The target was large ribosomal subunit protein uL23.

Target sequence: MNLYEVLRRPLISEKNSVQAVQNKYVFEIAKGANKRMVKLAVEQAFNVTVEDVNMLHIPGKQKRMGRNLVQTAGLRKAIITLKEGDKITLFEGV

Starting binder sequence: GLEEAEREVRLEQRAATEHIQHTVSFLKAQGANPDKPQSPELIRKRIEHGERLVAEYRERLARETDPRERRYLEIYIEGREDFLARLRRQ

In silico complex, binder last:
């Protein structure tokens, strides 16, 4: 997996806004990404230092697709803790 | 009110998503190896790319009349310029 394909999009919500005050940021990430890949991807994309990565998986939902019952893709997310003094400005407007 | 705050969050989400997409697309197009430190030449190219994006978005802002679209453009420009300032310090 190309490291630059790891970050899919940021996740911004009222809960994530509290985490941003604590230097924590949340991203949706690609399947198969590990902590090292996420750390490097965030550091490269935003030119910051990452101190910690916490990985989470949110399971998908079942949906009917024609005659079949299928499970939609889940959501993988990572909670990123930045070095003191670093921040991602685009998440600060809340 | 609450509705304005929710709209601002959605605009920020859009801007941050596009920032990542523009950054990733450019790095892939340059053939950057994510496992290596970025060379001074690559950093210079990233700065030039960001400067072109800011200039393009400022031109769009000058023509845009929809307040929500104008606000989105402002958010993106501010974030990109802050990123450029950090990149230039390398």
């Amino acid at each position: 997996m190309n490291l630059y394909e790891v970050l899919r999009r940021p996740l911004i919500s009222e809960k994530n806004s509290v985490q941003a005050v604590q230097n924590k940021y949340v991203f949706e990430i690609a399947k198969g990404a590990n902590k090292r890949m996420v750390k490097l991807a965030v550091e490269q994309a935003f030119n910051v230092t990452v101190e910690d990565v916490n990985m989470l998986h949110i399971p998908g939902k079942q949906k009917r697709m024609g005659r079949n019952l299928v499970q939609t893709a889940g959501l993988r997310k990572a909670i990123i803790t930045l070095k003191e003094g670093d921040k991602i400005t685009l998440f600060e407007g809340v | 009110g609450l509705e304005e705050a929710e709209r601002e969050v959605r605009l920020e989400q859009r801007a941050a998503t596009e920032h990542i997409q523009h950054t990733v697309s450019f790095l892939k197009a340059q053939g950057a190896n994510p496992d290596k430190p970025q060379s001074p030449e690559l950093i210079r190219k990233r700065i030039e790319h960001g400067e072109r994006l800011v200039a393009e978005y400022r031109e769009r802002l000058a023509r845009e009349t929809d307040p929500r679209e104008r606000r989105y453009l402002e958010i993106y420009i501010e974030g990109r310029e802050d990123f450029l300032a950090r990149l230039r310090r390398q």

All structures and outcomes described here were computed rather than measured, so they are plausible predictions that remain untested.

## Step 1: Positions 12, 86 and 87

The first variant combined three substitutions in the binder: E to L at position 12 in helix 1, and R to H at position 86 and L to S at position 87 in helix 3. Together they were predicted to weaken binding. Neither the starting binder nor the variant could be placed reliably on the target, so no contact explained the result. The starting sequence remained the working design.

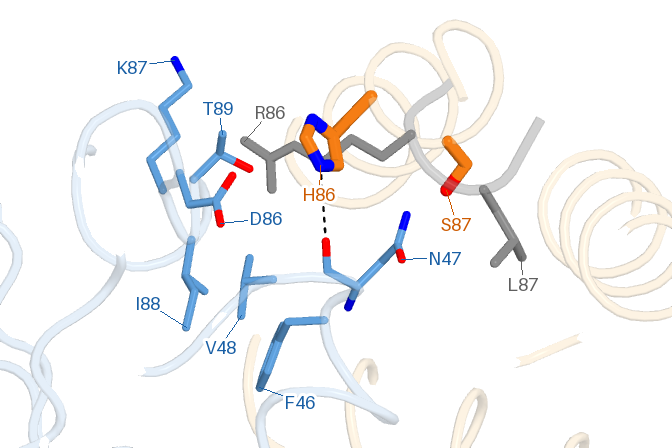
R to H at position 86 and L to S at position 87, with old side chains in gray, new ones in orange and target residues, including F46, N47 and D86, in blue. Each close-up shows one of several predicted models, with close polar atoms joined by dashes; some don't hold up in repeat predictions, and the text doesn't count them.

## Step 2: Position 28

Changing K to Y at position 28 was also predicted to weaken binding. An aromatic ring replaced a flexible, positively charged side chain in helix 1, but the binder's placement stayed uncertain and the cause could not be traced. K28 was retained.

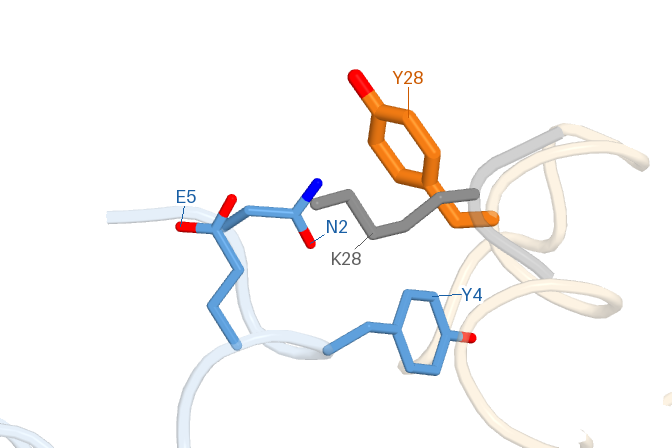
K to Y at position 28, with target residues N2, Y4 and E5.

## Step 3: Positions 9, 19 and 27

Helix 1 received V to L at position 9, H to L at position 19 and L to Y at position 27, and predicted binding weakened. With no dependable contacts to compare and all three changes made at once, the loss could not be assigned to any one of them. None was kept.

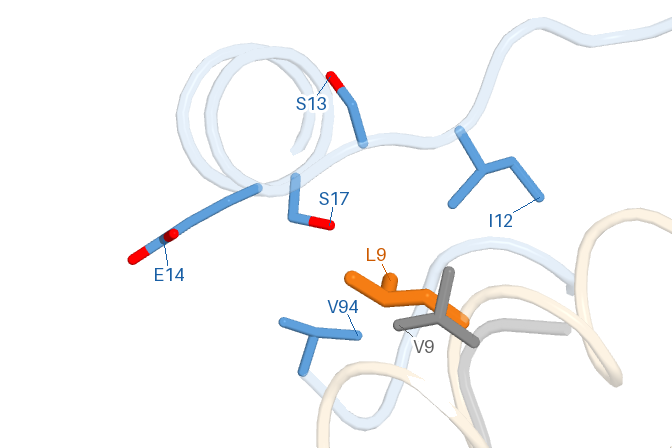
V to L at position 9, with target residues including I12, S13 and E14.

## Step 4: Positions 32, 34 and 86

Two loop substitutions, A to L at position 32 and P to W at position 34, accompanied R to E at position 86 in helix 3. The set was predicted to weaken binding and was discarded. It added bulk, removed a rigid proline and reversed a charge, but the modelled complex was too uncertain to show which mattered.

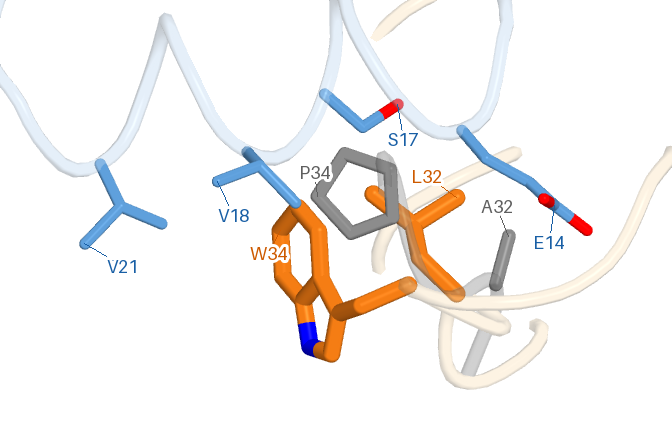
A to L at position 32 and P to W at position 34, with the old binder overlaid on the new pose near target residues E14, S17, V18 and V21.

## Step 5: Position 38

Q to M at position 38 left predicted binding about the same. This loop residue traded a polar amide for a nonpolar side chain of similar length, and the binder still lacked a well-defined position on the target. The working design kept Q38.

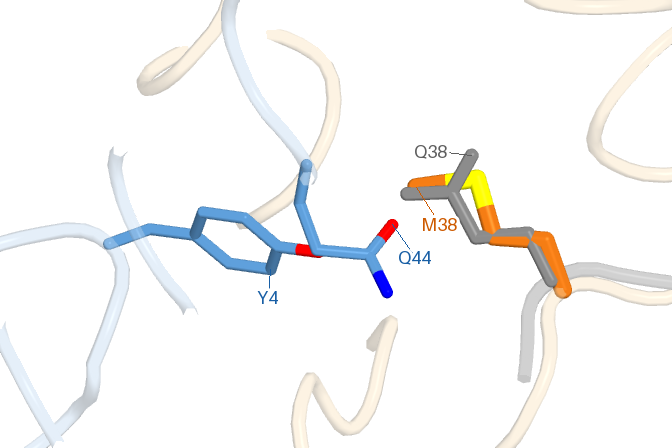
Q to M at position 38, with target residues Y4 and Q44.

## Step 6: Position 36

Another loop substitution, K to R at position 36, made no appreciable difference to predicted binding. The exchange preserved a long, positively charged side chain and did nothing to settle where the binder sat. It was not carried forward.

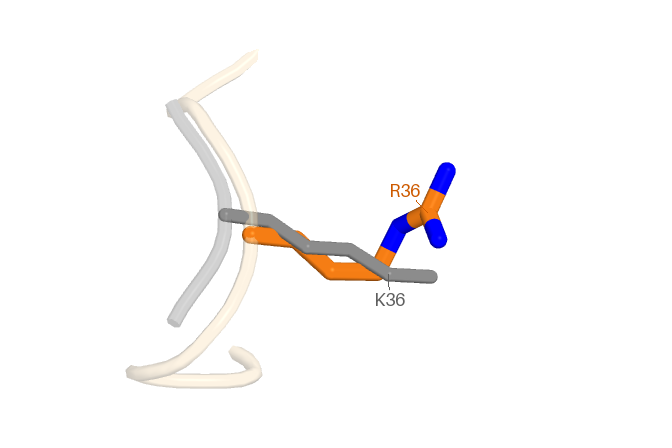
K to R at position 36, with no target residue near enough to be drawn.

## Step 7: Position 46

In helix 2, R to Y at position 46 was predicted to weaken binding, so the arginine stayed. Tyrosine lacks arginine's charge and offers fewer hydrogen bond donors, but without a trustworthy arrangement of the chains, neither difference could be tied to the outcome.

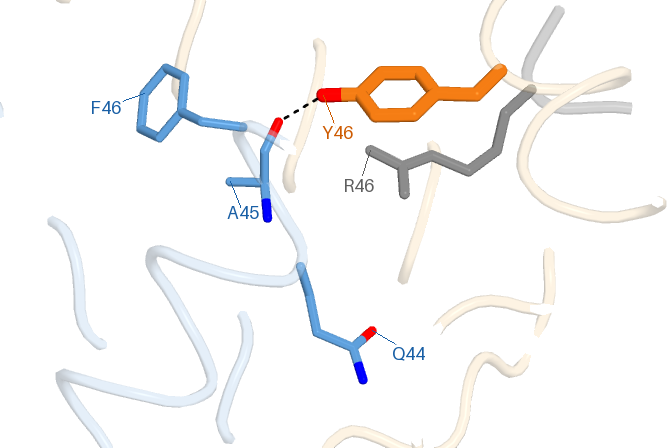
R to Y at binder position 46, with target residues Q44, A45 and F46.

## Step 8: Position 83

With F to M at position 83, predicted binding was essentially unchanged. A flexible, unbranched side chain replaced an aromatic ring in helix 3, and the interface remained unresolved. The working design was left as it was.

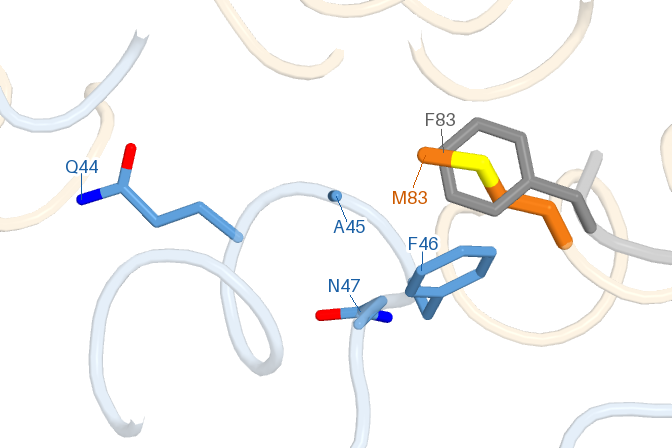
F to M at position 83, with target residues Q44, A45, F46 and N47.

## Step 9: Position 16

A to W at position 16 was predicted neither to strengthen nor to weaken binding. Despite the much larger hydrophobic surface on helix 1, no definite binding mode emerged, and A16 was retained.

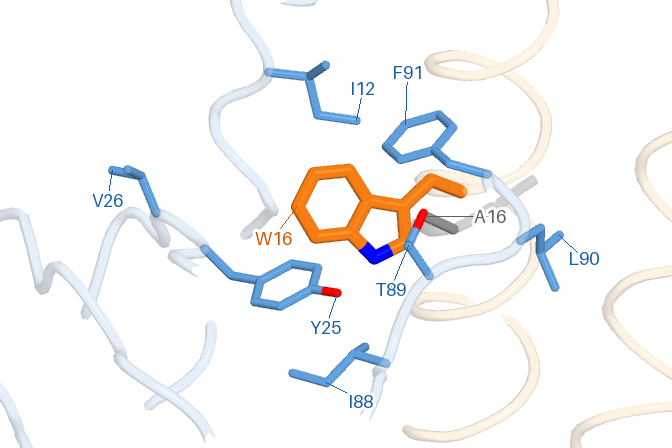
A to W at position 16, with target residues including I12, L90 and F91.

## Step 10: Position 83

The substitution of F to L at position 83 was predicted to strengthen binding. The binder now had a credible placement, in which L83 of helix 3 rested against target F46. Because methionine had made no difference here, simply removing the ring was apparently not enough. Leucine's compact, branched shape may have fitted beside the target's ring better than either alternative. L83 entered the working design.

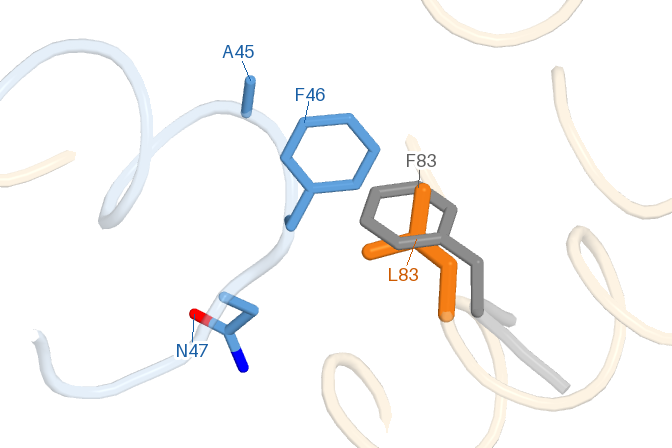
F to L at position 83, with target residues A45, F46 and N47.

## Step 11: Position 24

V to F at position 24, in helix 1, strengthened predicted binding further. Valine had reached only Y4 of the target, whereas phenylalanine also met L7, A41, Q44 and A45. The larger side chain probably covered a mostly nonpolar patch that valine was too short to span.

Elsewhere, the backbone of binder A32 gained a hydrogen bond to target Y4, while binder K28 lost its salt bridge with target E5. The gains appeared to outweigh that loss, and F24 was carried forward.

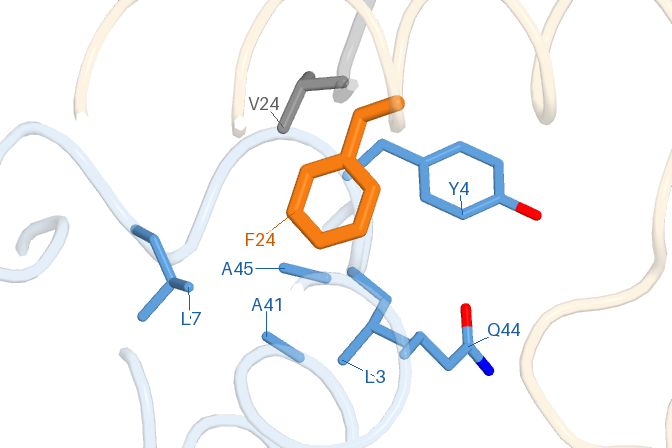
V to F at position 24, with target residues including Y4, L7, A41, Q44 and A45.

## Step 12: Position 27

Weaker binding was predicted for L to V at position 27. Both side chains lay against target Y4, but valine is shorter and branches close to the backbone, so it may have covered the ring less well or suited helix 1 poorly. A hydrogen bond to target Q44 from the backbone of binder P34 also gave way to one from binder Q38. L27 stayed.

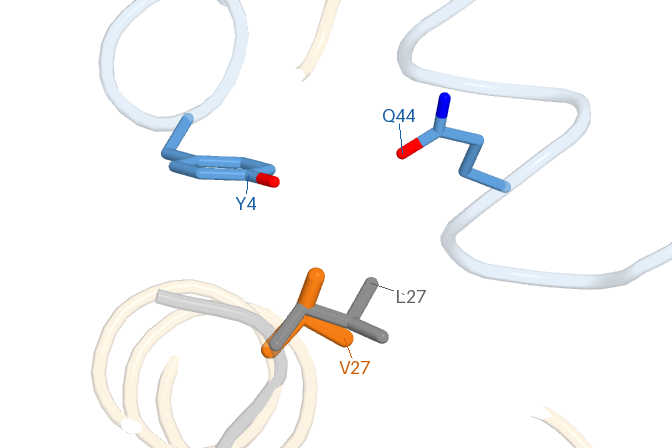
L to V at position 27, with target residues Y4 and Q44.

## Step 13: Position 17

T to D at position 17 was predicted to weaken binding greatly. Threonine, in helix 1, had only grazed target R9 and P10, and aspartate made no lasting contact. The whole binder shifted: its F24 lost contact with target Q44, and its D35 lost a salt bridge with target R36. Binder E6 also moved away from the like charge of target E14, but any relief was insufficient.

One possible reason was the cost of stripping water from a carboxylate held close to the interface without a partner. Even a lightly engaged position could thus be sensitive, and T17 was retained.

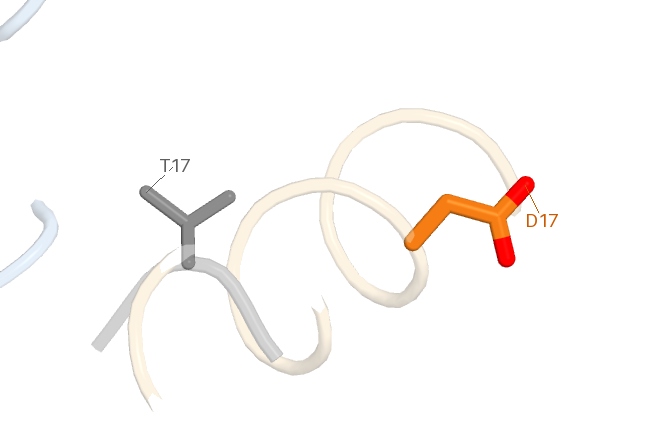
T to D at position 17, with the old binder overlaid on the new pose and no target residue near enough to be drawn.

## Step 14: Position 13

Introducing Q to W at position 13 weakened predicted binding. Glutamine, in helix 1, had leaned on target P10, and tryptophan touched both R9 and P10, so the contacts alone did not explain the loss. Broader contact was no guarantee of a better fit, and the tryptophan was dropped.

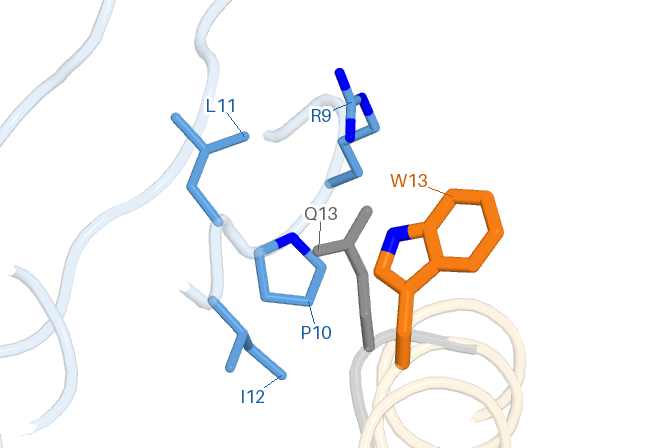
Q to W at position 13, with target residues R9, P10, L11 and I12.

## Step 15: Position 23

For T to Q at position 23, the prediction was again weaker binding. Threonine had brushed target Q44 and A45 from helix 1, while the longer glutamine formed a hydrogen bond to the backbone of A45. Binder Q13 also gained one to the backbone of target I12. These gains did not account for the outcome, although a new hydrogen bond often adds little when it merely replaces one to water. The working design kept T23.

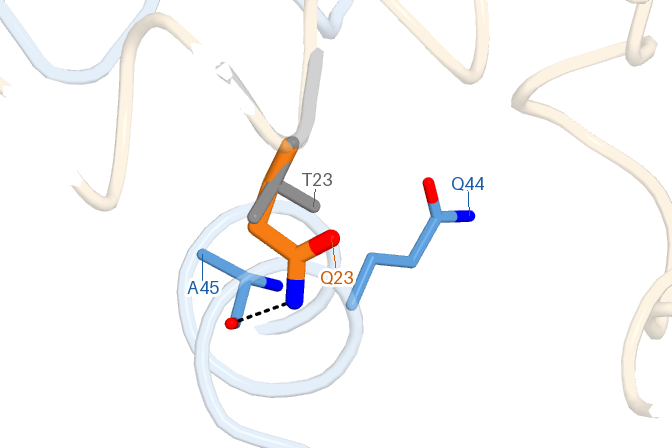
T to Q at position 23, with target residues Q44 and A45.

## Step 16: Position 3

Near the binder's N terminus, E to S at position 3 was predicted to strengthen binding. Neither residue made a persistent contact with the target from this loop, so the interface offered no direct explanation. Removing a negative charge or altering the start of helix 1 might have acted indirectly. S3 joined the working design.

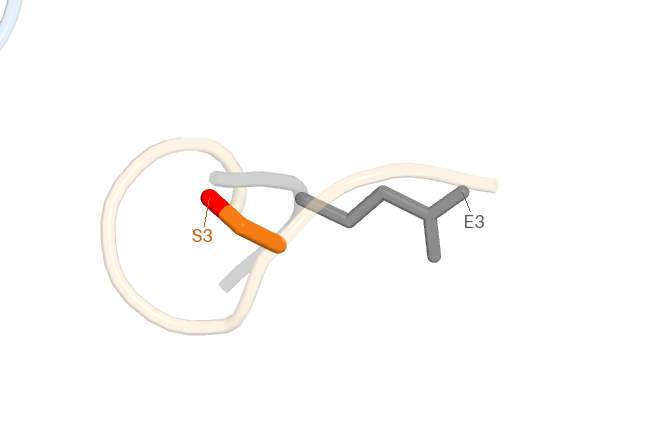
E to S at position 3, with no target residue near enough to be drawn.

## Step 17: Position 24

F to V at position 24 restored the starting residue and was predicted to weaken binding sharply. Valine kept the contact with target Y4 but gave up L7, A41, Q44 and A45. Binder T23 settled against target A45 without making up the difference. This mirrored step 11 and supported the inference that the patch needed a side chain with more reach than valine. F24 remained.

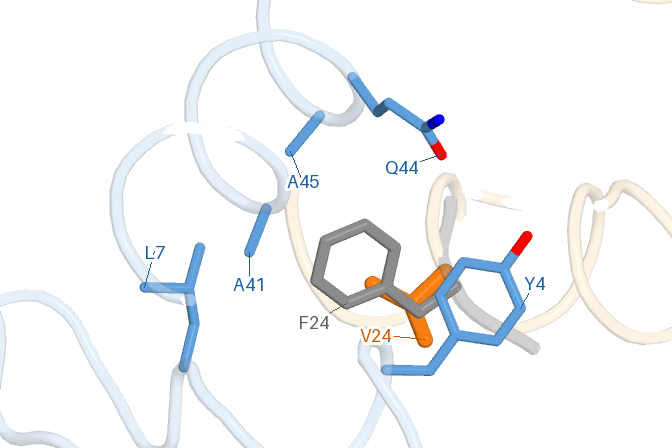
F to V at position 24, with target residues Y4, L7, A41, Q44 and A45.

## Step 18: Position 34

Predicted binding weakened with P to D at position 34. The loop proline had nestled against target L3 and Y4 while its backbone formed a hydrogen bond to target Q44; aspartate merely skimmed Q44. The backbone of binder N33 gained a hydrogen bond to target Y4, but binder V9 lost contact with target S13. Proline probably supplied both a nonpolar surface and a loop shape that the charged, more flexible aspartate could not, and it was kept.

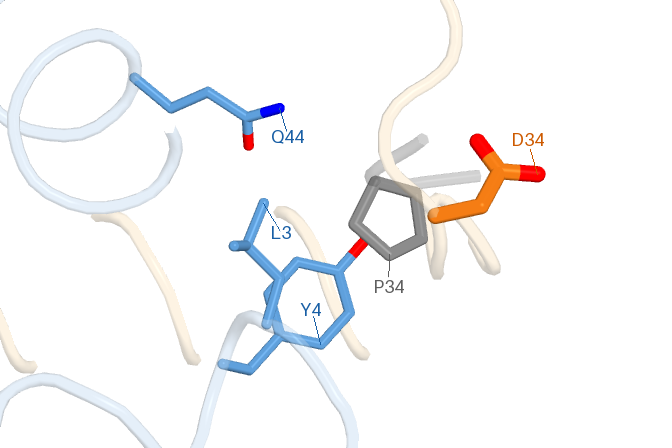
P to D at position 34, with target residues L3, Y4 and Q44.

## Step 19: Positions 12, 13 and 24

Three substitutions were made together in helix 1: E to R at position 12, Q to E at position 13 and F to M at position 24. The combination was predicted to strengthen binding and was adopted.

Binder E12 had touched target G93 and formed a hydrogen bond to its backbone. R12 instead bonded to the backbone of target T89, L90 and E92 and lay along L90 and E92, an arrangement suited to arginine's ability to donate hydrogen bonds to carbonyl oxygens. At position 13, glutamate preserved glutamine's contact with target I12, while the hydrogen bond moved from the backbone of target P10 to that of I12.

M24 retained target Y4, A41 and A45 but not L7 or Q44, so it covered more than valine and less than phenylalanine. Binder K28 regained its salt bridge with target E5, and binder A16 lost contact with target F91. No substitution was tested alone, so none could be credited individually.

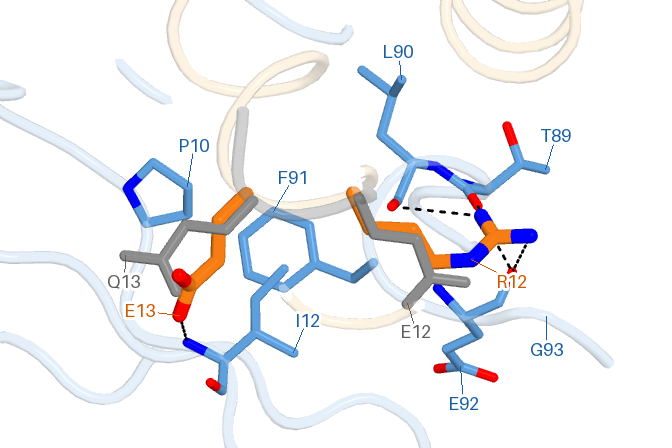
E to R at position 12 and Q to E at position 13, with target residues including P10, I12, T89, L90, E92 and G93.

## The resulting design

The working design after step 19 ranked highest in the series. It differed from the start in carrying S3, R12, E13, M24 and L83, and it was predicted to bind far more strongly, through a confidently modelled interface.

Final binder sequence: GLSEAEREVRLRERAATEHIQHTMSFLKAQGANPDKPQSPELIRKRIEHGERLVAEYRERLARETDPRERRYLEIYIEGREDLLARLRRQ

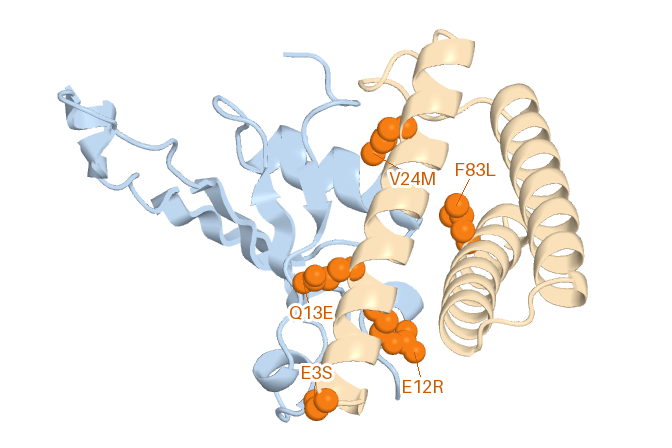
The whole final complex, with the target in pale blue, the binder in pale orange and side chains that differ from the start as orange spheres.

## What the predictions favored

The predictions favored a nonpolar center built on helix 1. Binder position 24 needed a large hydrophobic side chain against target Y4, A41 and A45: phenylalanine outperformed valine, and methionine served in combination with other changes. Target Y4 was also flanked by binder L27 and P34, both preferred to their tested replacements. Target F46 met binder H19, I20 and L83, with leucine favored over phenylalanine or methionine at position 83.

Polar contacts surrounded this center, although their separate contributions were not established. Binder R12, E13 and R46 formed hydrogen bonds to the target backbone, and binder K28 and R86 paired with target E5 and D86, respectively.

The predictions argued most strongly against aspartate at binder position 17 and valine at 24, and also against tryptophan at 13, glutamine at 23, valine at 27 and aspartate at 34. Overall, they favored well-fitted hydrophobic side chains around target Y4 and F46, bordered by long polar side chains able to reach the target's backbone and acidic groups.